Scientist: The target is a bacterial PepSY domain-containing protein: MTTNNLAVSRRRPGITCDEALRTARQDAEAVYGDLLPAYRITLVYRQDGWHVDYDLVQPLTAGGGPHYVIDGTTGQIVFKRYEQ

The starting antibody Fv, numbered sequentially along each chain, is: VH: DVQLQESGPSLVKPSQTLSLTCSVTGDSIKSGNWSWIRKFPGNRLEYMGFVGRNGYAIYNPSLKSRISITRDTSKNQYYLDLNSVTTEDTATYYCANNKGGYWGQGTLVTVSA VL: DIVLTQSPATLSVTPGNSVSLSCRASQSILEFLHWYQQKSHESPRLLIKYADKLHSGIPSRFSGSGSGTDFTLSINSVETEDFGMYFCQQRLIPILTFGGGTKLEIK

Here is the predicted structure of the unmutated complex.
């Protein structure tokens, strides 16, 4: 284990959770639109960026919404998947 | 003030592709989600799918291998293509905004040899 | 798969009386249900959004209630223009589904 791991692991993301959520919402609204009220959003910061996950508000119902990873420095979507 | 109107053939032969156009006036199709719904004889309604603001479409799984919903924002139109039709595809076809407040008048499409 | 079961299939009523139409979901859809009316030779008309919210321009004699699996459309003092088909639609799962309909007819 090196001192680099400690310095990197303590760094705050360059973009805020609000900025990550806004970016994800713009894309999700462009696909799902008026269907989004059926979803709840989970936002978690991890080593690879902000994870933004849309899941149906009814937890026992099959089917999911869009999922994103947003770079913590650039604020760009680096991964997304729409559920079927 | 938003109006939708379906256009296309009223008769299609089995195995052909059913192609319909929805012309939208009073709003830009770039700003919403737009669906196709059909009503079979016997009053059963089936939601076929929709196309979103960015052009991505989500389809009814029962139709997934045969259906395409696309749009042309410069003409303010969106389209239904349903491949390999059979007599079971005979229905009145509606375009609608996905919120459900605006519907076209419907067009009867008969699939017959 | 969310199945919506509407009952009764046909409801006969004398104008001026009140009626209730039932829609039952095969699993909870919370409040994510719309109601539509369709008269002969017309397109569906949105009546109620999200179980209990009256759509703009719809007469107040229409109302909706329920959540989860059991939903009701009520028409207070039915008018002659109200006869036709009524459909519920679930909006929880993006591929929306409709109930089989209730025909409201004159007694």
């Amino acid at each position: 284990m090196t001192t680099n791991n400690l310095a990197v692991s303590r760094r705050r993301p360059g973009i805020t959770c609000d900025e990550a959520l806004r970016t994800a919402r713009q894309d999700a609204e462009a696909v799902y639109g008026d269907l989004l009220p059926a979803y709840r959003i989970t936002l978690v910061y991890r080593q690879d960026g902000w994870h933004v996950d849309y899941d149906l508000v009814q937890p026992l119902t099959a089917g999911g919404g869009p999922h994103y990873v947003i770079d913590g420095t650039t604020g760009q979507i680096v991964f997304k998947r729409y559920e079927q | 003030d938003v109006q939708l109107q379906e256009s296309g053939p009223s008769l299609v032969k089995p195995s052909q592709t059913l192609s319909l156009t929805c012309s939208v006036t009073g709003d830009s199709i770039k700003s919403g989600n737009w669906s196709w719904i059909r009503k079979f004889p016997g009053n059963r309604l089936e939601y076929m799918g929709f196309v979103g603001r960015n052009g991505y479409a989500i389809y009814n799984p029962s139709l997934k291998s045969r259906i395409s919903i696309t749009r042309d924002t410069s003409k303010n139109q969106y389209y239904l293509d349903l491949n390999s039709v059979t007599t079971e595809d005979t229905a009145t076809y509606y375009c609608a905004n996905n919120k459900g407040g605006y519907w076209g008048q419907g067009t009867l499409v008969t699939v017959s040899a | 798969d969310i199945v919506l079961t509407q009952s009764p299939a046909t409801l006969s009523v004398t104008p001026g009386n009140s009626v209730s139409l039932s829609c039952r979901a095969s699993q909870s859809i919370l409040e994510f249900l719309h109601w539509y009316q369709q008269k002969s030779h017309e397109s569906p008309r949105l009546l109620i959004k999200y179980a209990d919210k009256l759509h703009s321009g719809i007469p107040s004699r229409f109302s909706g209630s329920g959540s989860g699996t059991d939903f009701t459309l009520s028409i207070n003092s039915v008018e002659t223009e109200d006869f036709g088909m009524y459909f519920c639609q679930q909006r929880l799962i993006p591929i929306l589904t409709f109930g089989g309909g209730t025909k409201l007819e004159i007694k």

Colleague: None of these binders has been made or tested, so all structures and outcomes are predictions.

Scientist: What does light-chain Arg91Lys do?

Colleague: The modelled interaction gets far weaker. Arg91, in CDR-L3, forms a salt bridge with target Asp34, and with lysine no reliable binding position emerges. The charge is retained, so arginine's reach or hydrogen-bonding geometry may matter.

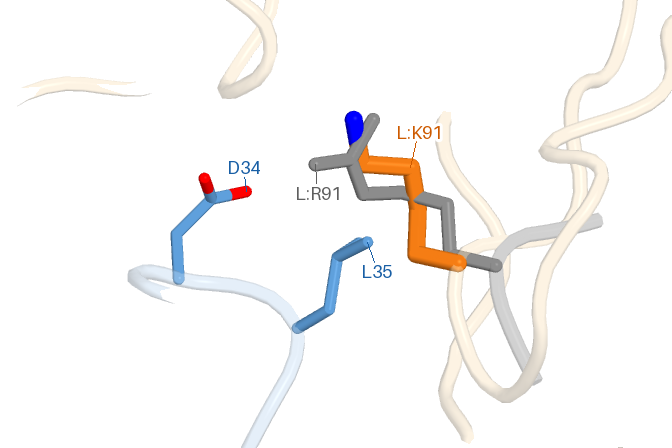
Light-chain Arg91Lys on the earlier pose near target Asp34 and Leu35, with the old side chain gray, the new orange and target residues blue. Each close-up shows one of several predicted models, with close polar atoms joined by dashes; the text goes by what most predictions agree on, which may be fewer bonds.

Scientist: What about light-chain Gln27Ser, Phe32Val and Tyr50Asn?

Colleague: That design is much less likely to bind, by the model, and its placement is uncertain. Originally, Gln27 hydrogen-bonds to target Thr61, Phe32 rests against target Pro37, Ala38 and Val57, and Tyr50 grazes target Asp34. All three side chains shrink, possibly leaving gaps.

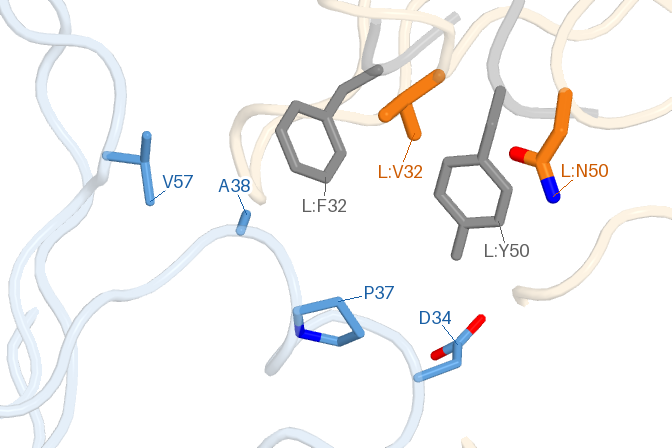
Light-chain Phe32Val and Tyr50Asn with target Asp34, Pro37, Ala38 and Val57.

Scientist: And heavy-chain Ile58Val with light-chain Leu30Phe and Phe32Pro?

Colleague: The modelled interaction weakens greatly, leaving no dependable complex. Ile58 originally meets target Tyr32, while Leu30 covers target Val57 and Gln58. Proline removes the Phe32 ring and could distort CDR-L1, but its effect isn't isolated.

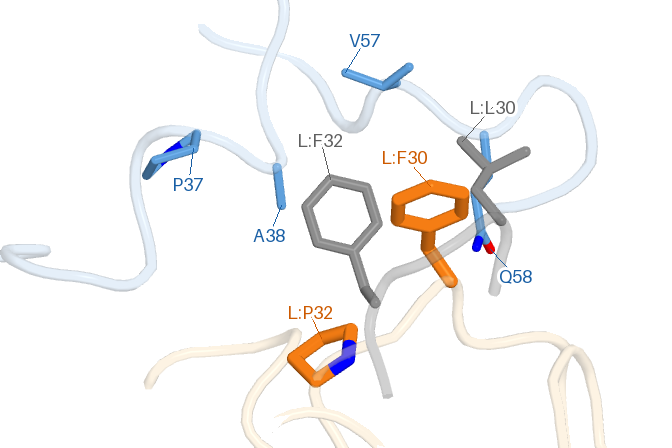
Light-chain Leu30Phe and Phe32Pro with target Pro37, Ala38, Val57 and Gln58.

Scientist: How about heavy-chain Gly52Ser with light-chain Phe32Ile and Leu92Met?

Colleague: Binding is less likely, by the model. Gly52 lies lightly against target Ala30 and Val31, and Leu92 nestles against target Leu56, Gln58 and Thr61. The new contacts are uncertain, but both light-chain replacements remain hydrophobic, so shape may count too.

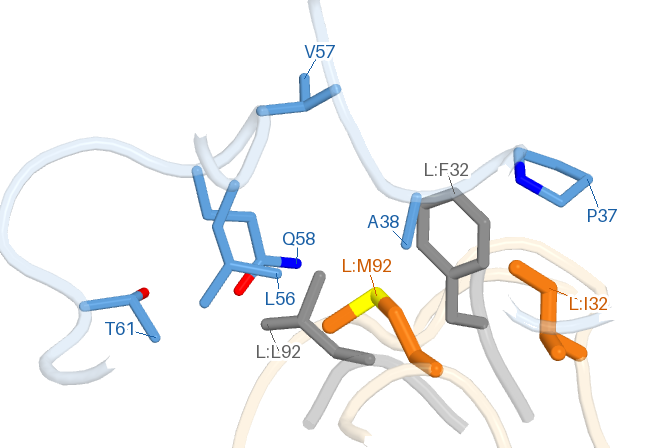
Light-chain Leu92Met and Phe32Ile with target Pro37, Ala38, Leu56, Val57, Gln58 and Thr61.

Scientist: What happens with heavy-chain Asn98Leu and light-chain Phe32Leu and Ile93Leu?

Colleague: The modelled interaction becomes much weaker, with no settled arrangement. Beforehand, Asn98 skims target Asp34 and Leu35, and Ile93 contacts target Thr61. Losing the Phe32 ring is a recurring suspect, though other substitutions accompany it.

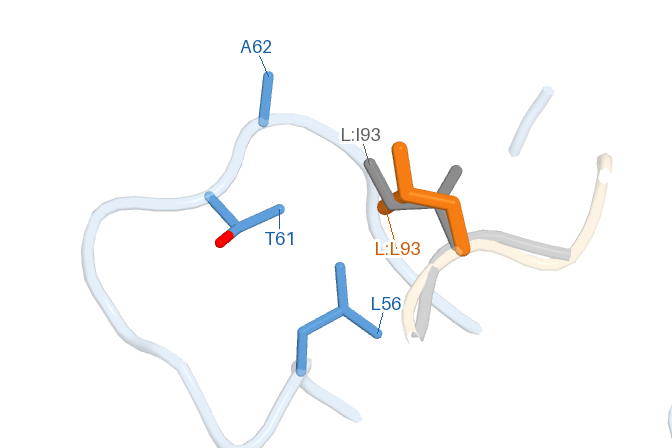
Light-chain Ile93Leu on the earlier pose, with target Leu56, Thr61 and Ala62.

Scientist: And light-chain Ile93Gln?

Colleague: The modelled interaction gets stronger, making this the current lead. Glutamine still sits against target Thr61 and adds a hydrogen bond to the backbone of target Ala62, which isoleucine's side chain cannot make. That plausibly outweighs light-chain Pro94 loosening from target Tyr32.

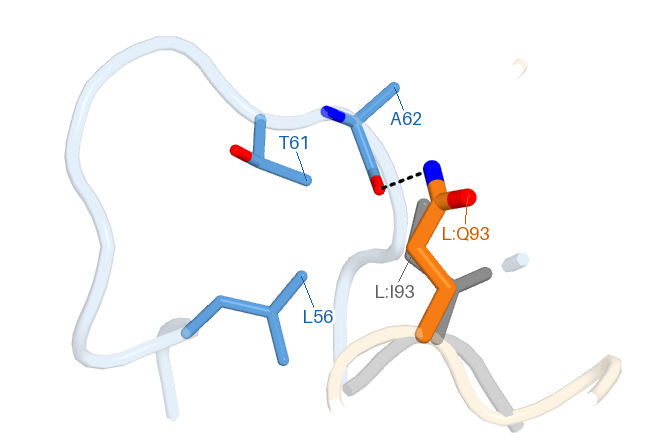
Light-chain Ile93Gln with target Leu56, Thr61 and Ala62.

Scientist: What about adding heavy-chain Asn54Trp with light-chain Leu30Asn and Pro94Tyr?

Colleague: By the model, binding is far less likely, and the antibody cannot be placed reliably. In the current lead, Asn54 touches target Ala30 and shares a backbone hydrogen bond with it, Leu30 meets target Val57, and Pro94 brushes the target around Tyr32. Two large rings might crowd the interface.

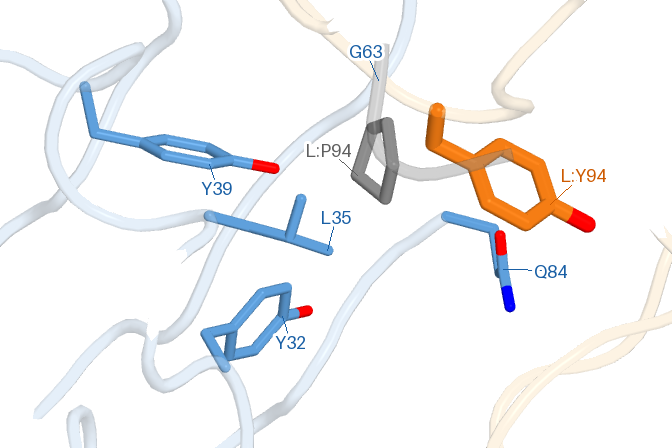
Light-chain Pro94Tyr on the earlier pose, with target Tyr32, Leu35, Tyr39, Gly63 and Gln84.

Scientist: And heavy-chain Gly52Ala and Tyr56Leu with light-chain Ser28Pro?

Colleague: The modelled interaction is far weaker, without a trustworthy structure. Tyr56 normally leans on target Val31 and Tyr82, while Ser28 hydrogen-bonds to target Gln58. Proline lacks both a hydroxyl and a backbone NH, which may contribute.

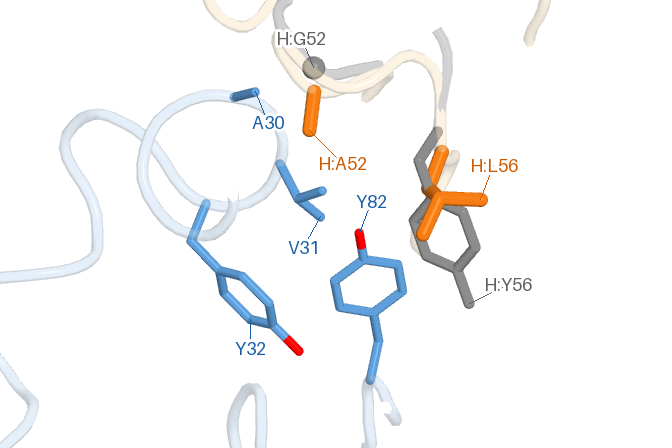
Heavy-chain Tyr56Leu and Gly52Ala on the earlier pose, with target Ala30, Val31, Tyr32 and Tyr82.

Scientist: What does heavy-chain Tyr56Asp do alone?

Colleague: It weakens the modelled interaction. Aspartate gains a salt bridge to target Lys80 and a hydrogen bond to target Tyr82, but sits near the target's negative Asp27. Nearby contacts rearrange, with heavy-chain Asn33 losing its bond to the target Tyr32 backbone. Repulsion and lost contacts may outweigh the gains.

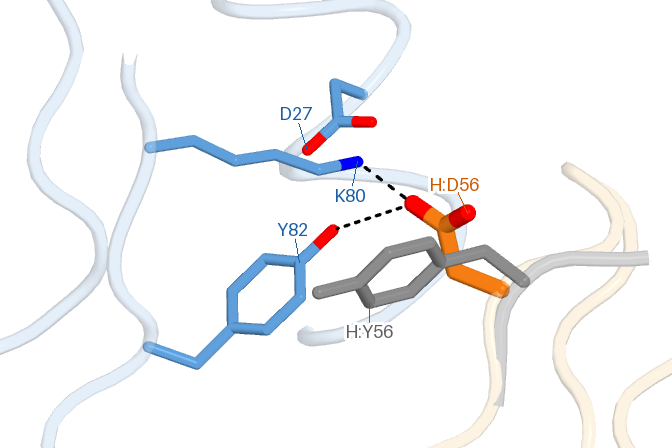
Heavy-chain Tyr56Asp, with the old binder on the new pose, near target Asp27, Lys80 and Tyr82.

Scientist: How about heavy-chain Lys99Trp with light-chain Leu92Tyr and Pro94Leu?

Colleague: The model makes this design much less likely to bind and finds no convincing fit. Lys99 had rested against target Asp34, and Leu92 against target Gln58 and Thr61. Added bulk, or losing a positive charge beside the aspartate, could be responsible.

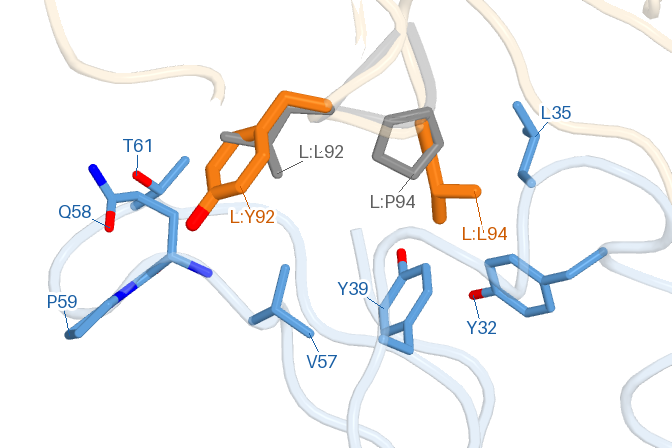
Light-chain Pro94Leu and Leu92Tyr on the earlier pose, with target residues including Tyr32, Leu35, Gln58 and Thr61.

Scientist: And heavy-chain Phe50Leu and Tyr59Phe with light-chain Leu30Phe?

Colleague: The modelled interaction weakens sharply. In the current lead, Phe50 covers target Leu35, Tyr59 just reaches target Gln84, and Leu30 contacts target Val57. With the new geometry unresolved, the contacts don't identify a cause.

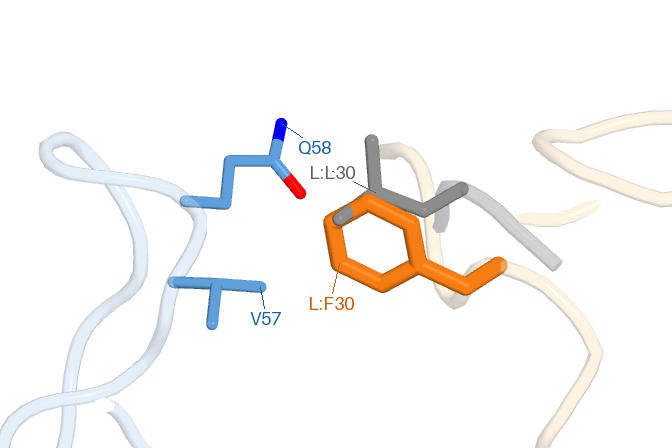
Light-chain Leu30Phe with target Val57 and Gln58.

Scientist: What about heavy-chain Tyr56Asn with light-chain Gln93Leu and Leu96Ser?

Colleague: It is less likely to bind, by the model. Asn56 hydrogen-bonds to target Tyr82 but gives up target Val31. Leu93 loses the bond to the target Ala62 backbone and makes only glancing contacts, while Ser96 loses a faint touch on target Leu35. This fits a useful role for Gln93 without isolating it.

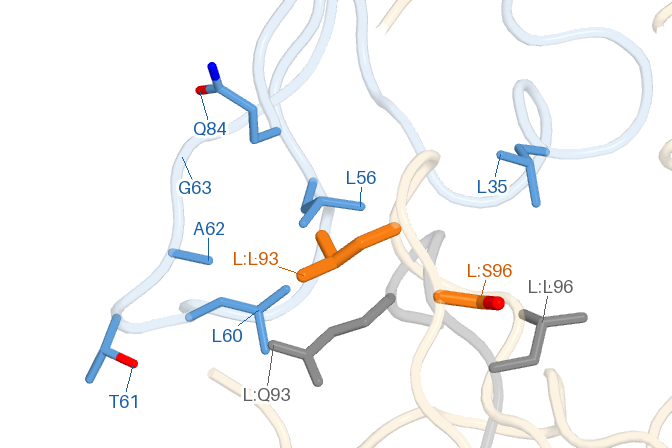
Light-chain Gln93Leu and Leu96Ser with target residues including Leu35, Thr61 and Ala62.

Scientist: And heavy-chain Gly32Gln?

Colleague: Binding becomes more likely, by the model, so this joins light-chain Ile93Gln in the current lead. Neither residue at this CDR-H1 position steadily touches the target. Light-chain Pro94 settles back against target Tyr32, but any effect seems indirect.

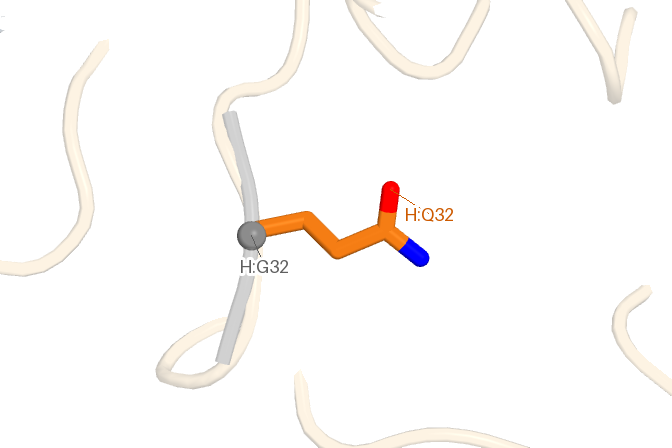
Heavy-chain Gly32Gln, with no target residue near enough to draw.

Scientist: What does light-chain Phe32Tyr do?

Colleague: The modelled interaction gets weaker. Tyrosine hydrogen-bonds to the target Pro37 backbone and stays against target Ala38, but loses the packing with target Pro37 and Val57. Heavy-chain Asn98 also loses a hydrogen bond to target Asp34. This nonpolar patch seems to prefer the plain ring.

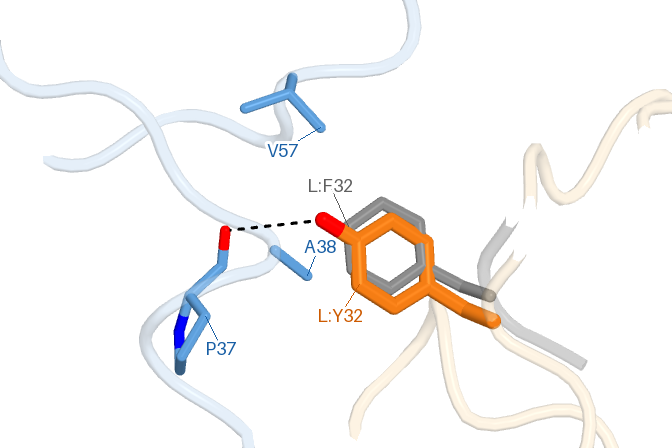
Light-chain Phe32Tyr with target Pro37, Ala38 and Val57.

Scientist: How about heavy-chain Ile29Val and Gly52Ala with light-chain Pro94Leu?

Colleague: The modelled interaction strengthens, and all three enter the current lead. Ala52 presses on target Val31, which glycine only grazed, and Leu94 reaches target Val31 as well as Tyr32. Position 29 makes no steady contact either way.

The antibody also shifts: heavy-chain Asn54 gains hydrogen bonds to target Asp27 and Tyr82, while heavy-chain Phe50 loosens from target Leu35. Better nonpolar coverage of target Val31 may help, though Ala52 and Leu94 each appeared in losing combinations earlier.

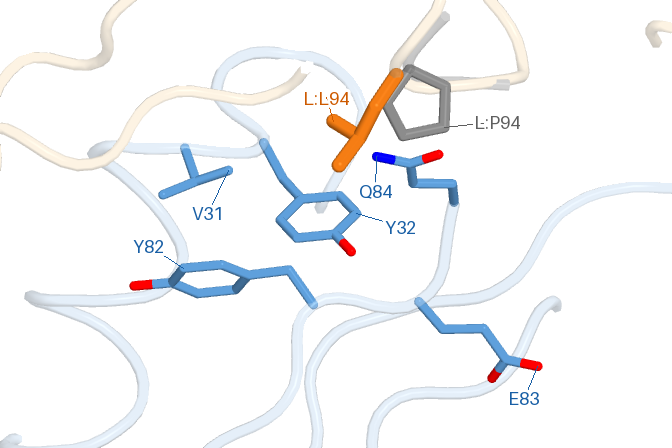
Light-chain Pro94Leu, with the old binder on the new pose, near target Val31, Tyr32, Tyr82, Glu83 and Gln84.

Scientist: And heavy-chain Tyr56Asp and Gly101Thr with light-chain Leu33Phe?

Colleague: This design is far more likely to bind, by the model, and becomes the current lead. Where Tyr56 lay against target Lys80 and Tyr82, aspartate makes a salt bridge and a hydrogen bond, respectively, though target Asp27 remains close. The other two positions have no steady target contact before or after. Light-chain Leu30 gains contact with target Leu60, and light-chain Leu92 with target Ala62 and Gly63.

Tyr56Asp alone lost earlier, so the shifted pose or its companion substitutions may make the difference.

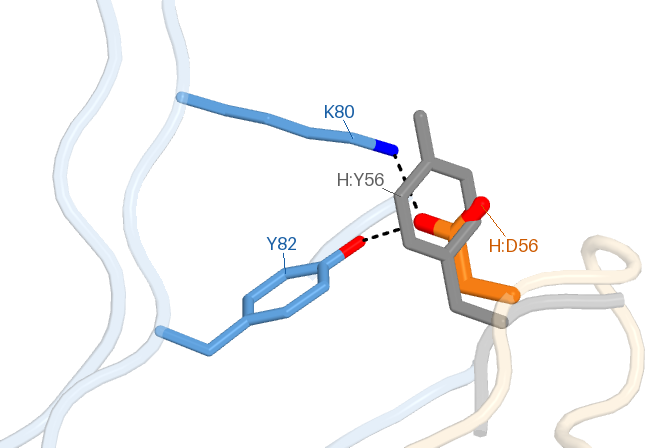
Heavy-chain Tyr56Asp with target Lys80 and Tyr82.

Scientist: What about light-chain Leu94Phe?

Colleague: The modelled interaction gets much weaker. The ring keeps target Tyr32 and Gln84 but trades target Val31 for Tyr82 and Glu83. Light-chain Leu30, Leu92 and Gln93 lose their packing against target Leu60, Gly63 and Ala62, respectively. The larger side chain probably disturbs the fit along that target loop.

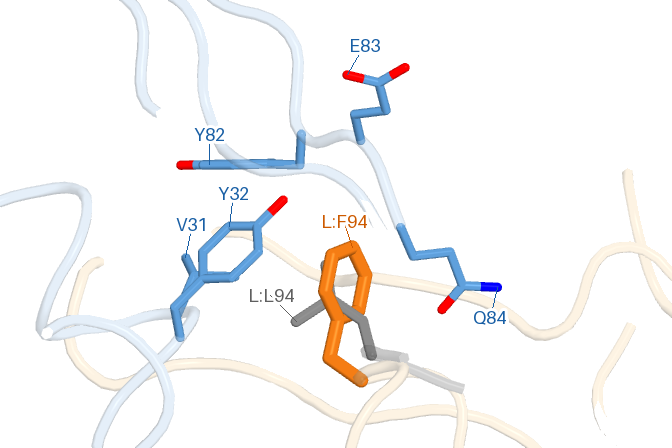
Light-chain Leu94Phe with target Val31, Tyr32, Tyr82, Glu83 and Gln84.

Scientist: Which design is best overall?

Colleague: The current lead, which the model finds far more likely to bind than the start. It carries heavy-chain Ile29Val, Gly32Gln, Gly52Ala, Tyr56Asp and Gly101Thr, with light-chain Leu33Phe, Ile93Gln and Pro94Leu.

Its sequence is: VH: DVQLQESGPSLVKPSQTLSLTCSVTGDSVKSQNWSWIRKFPGNRLEYMGFVARNGDAIYNPSLKSRISITRDTSKNQYYLDLNSVTTEDTATYYCANNKGTYWGQGTLVTVSA VL: DIVLTQSPATLSVTPGNSVSLSCRASQSILEFFHWYQQKSHESPRLLIKYADKLHSGIPSRFSGSGSGTDFTLSINSVETEDFGMYFCQQRLQLILTFGGGTKLEIK

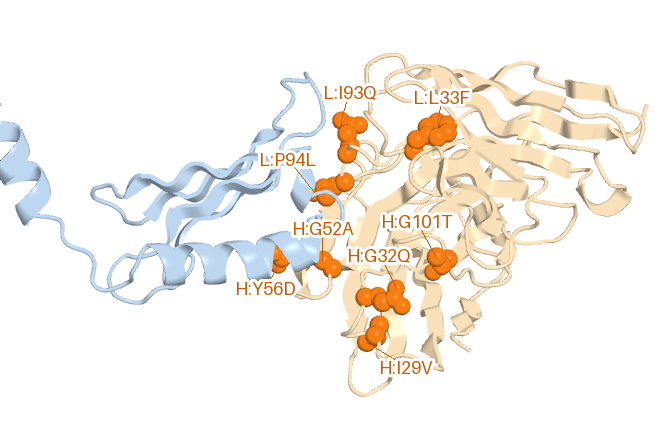
The final complex, with the target pale blue, the binder pale orange and side chains that differ from the start as orange spheres.

Scientist: So what does this target want from a binder?

Colleague: On the heavy chain, the predictions favor a small nonpolar Ala52 against target Val31, with Asn33 and Arg53 hydrogen-bonding to the backbone of the same helix. Polar Asn54 engages target Asp27 and Tyr82. Asp56 pairs with target Lys80, though it is favored only in the later combination.

On the light chain, they favor Phe32 against target Leu35 and Ala38, Leu30 and Leu92 along the target's Leu60 to Gly63 loop, and Leu94 against target Val31 and Tyr32. Tyr50 hydrogen-bonds to target Asp34, while Gln93 and the backbones of Leu94 and Ile95 hydrogen-bond to target Gln84.

They argue against lysine in place of light-chain Arg91, replacing light-chain Phe32, or putting an aromatic ring at light-chain 94. A new hydrogen bond or salt bridge appears to be no sure gain when it costs existing packing.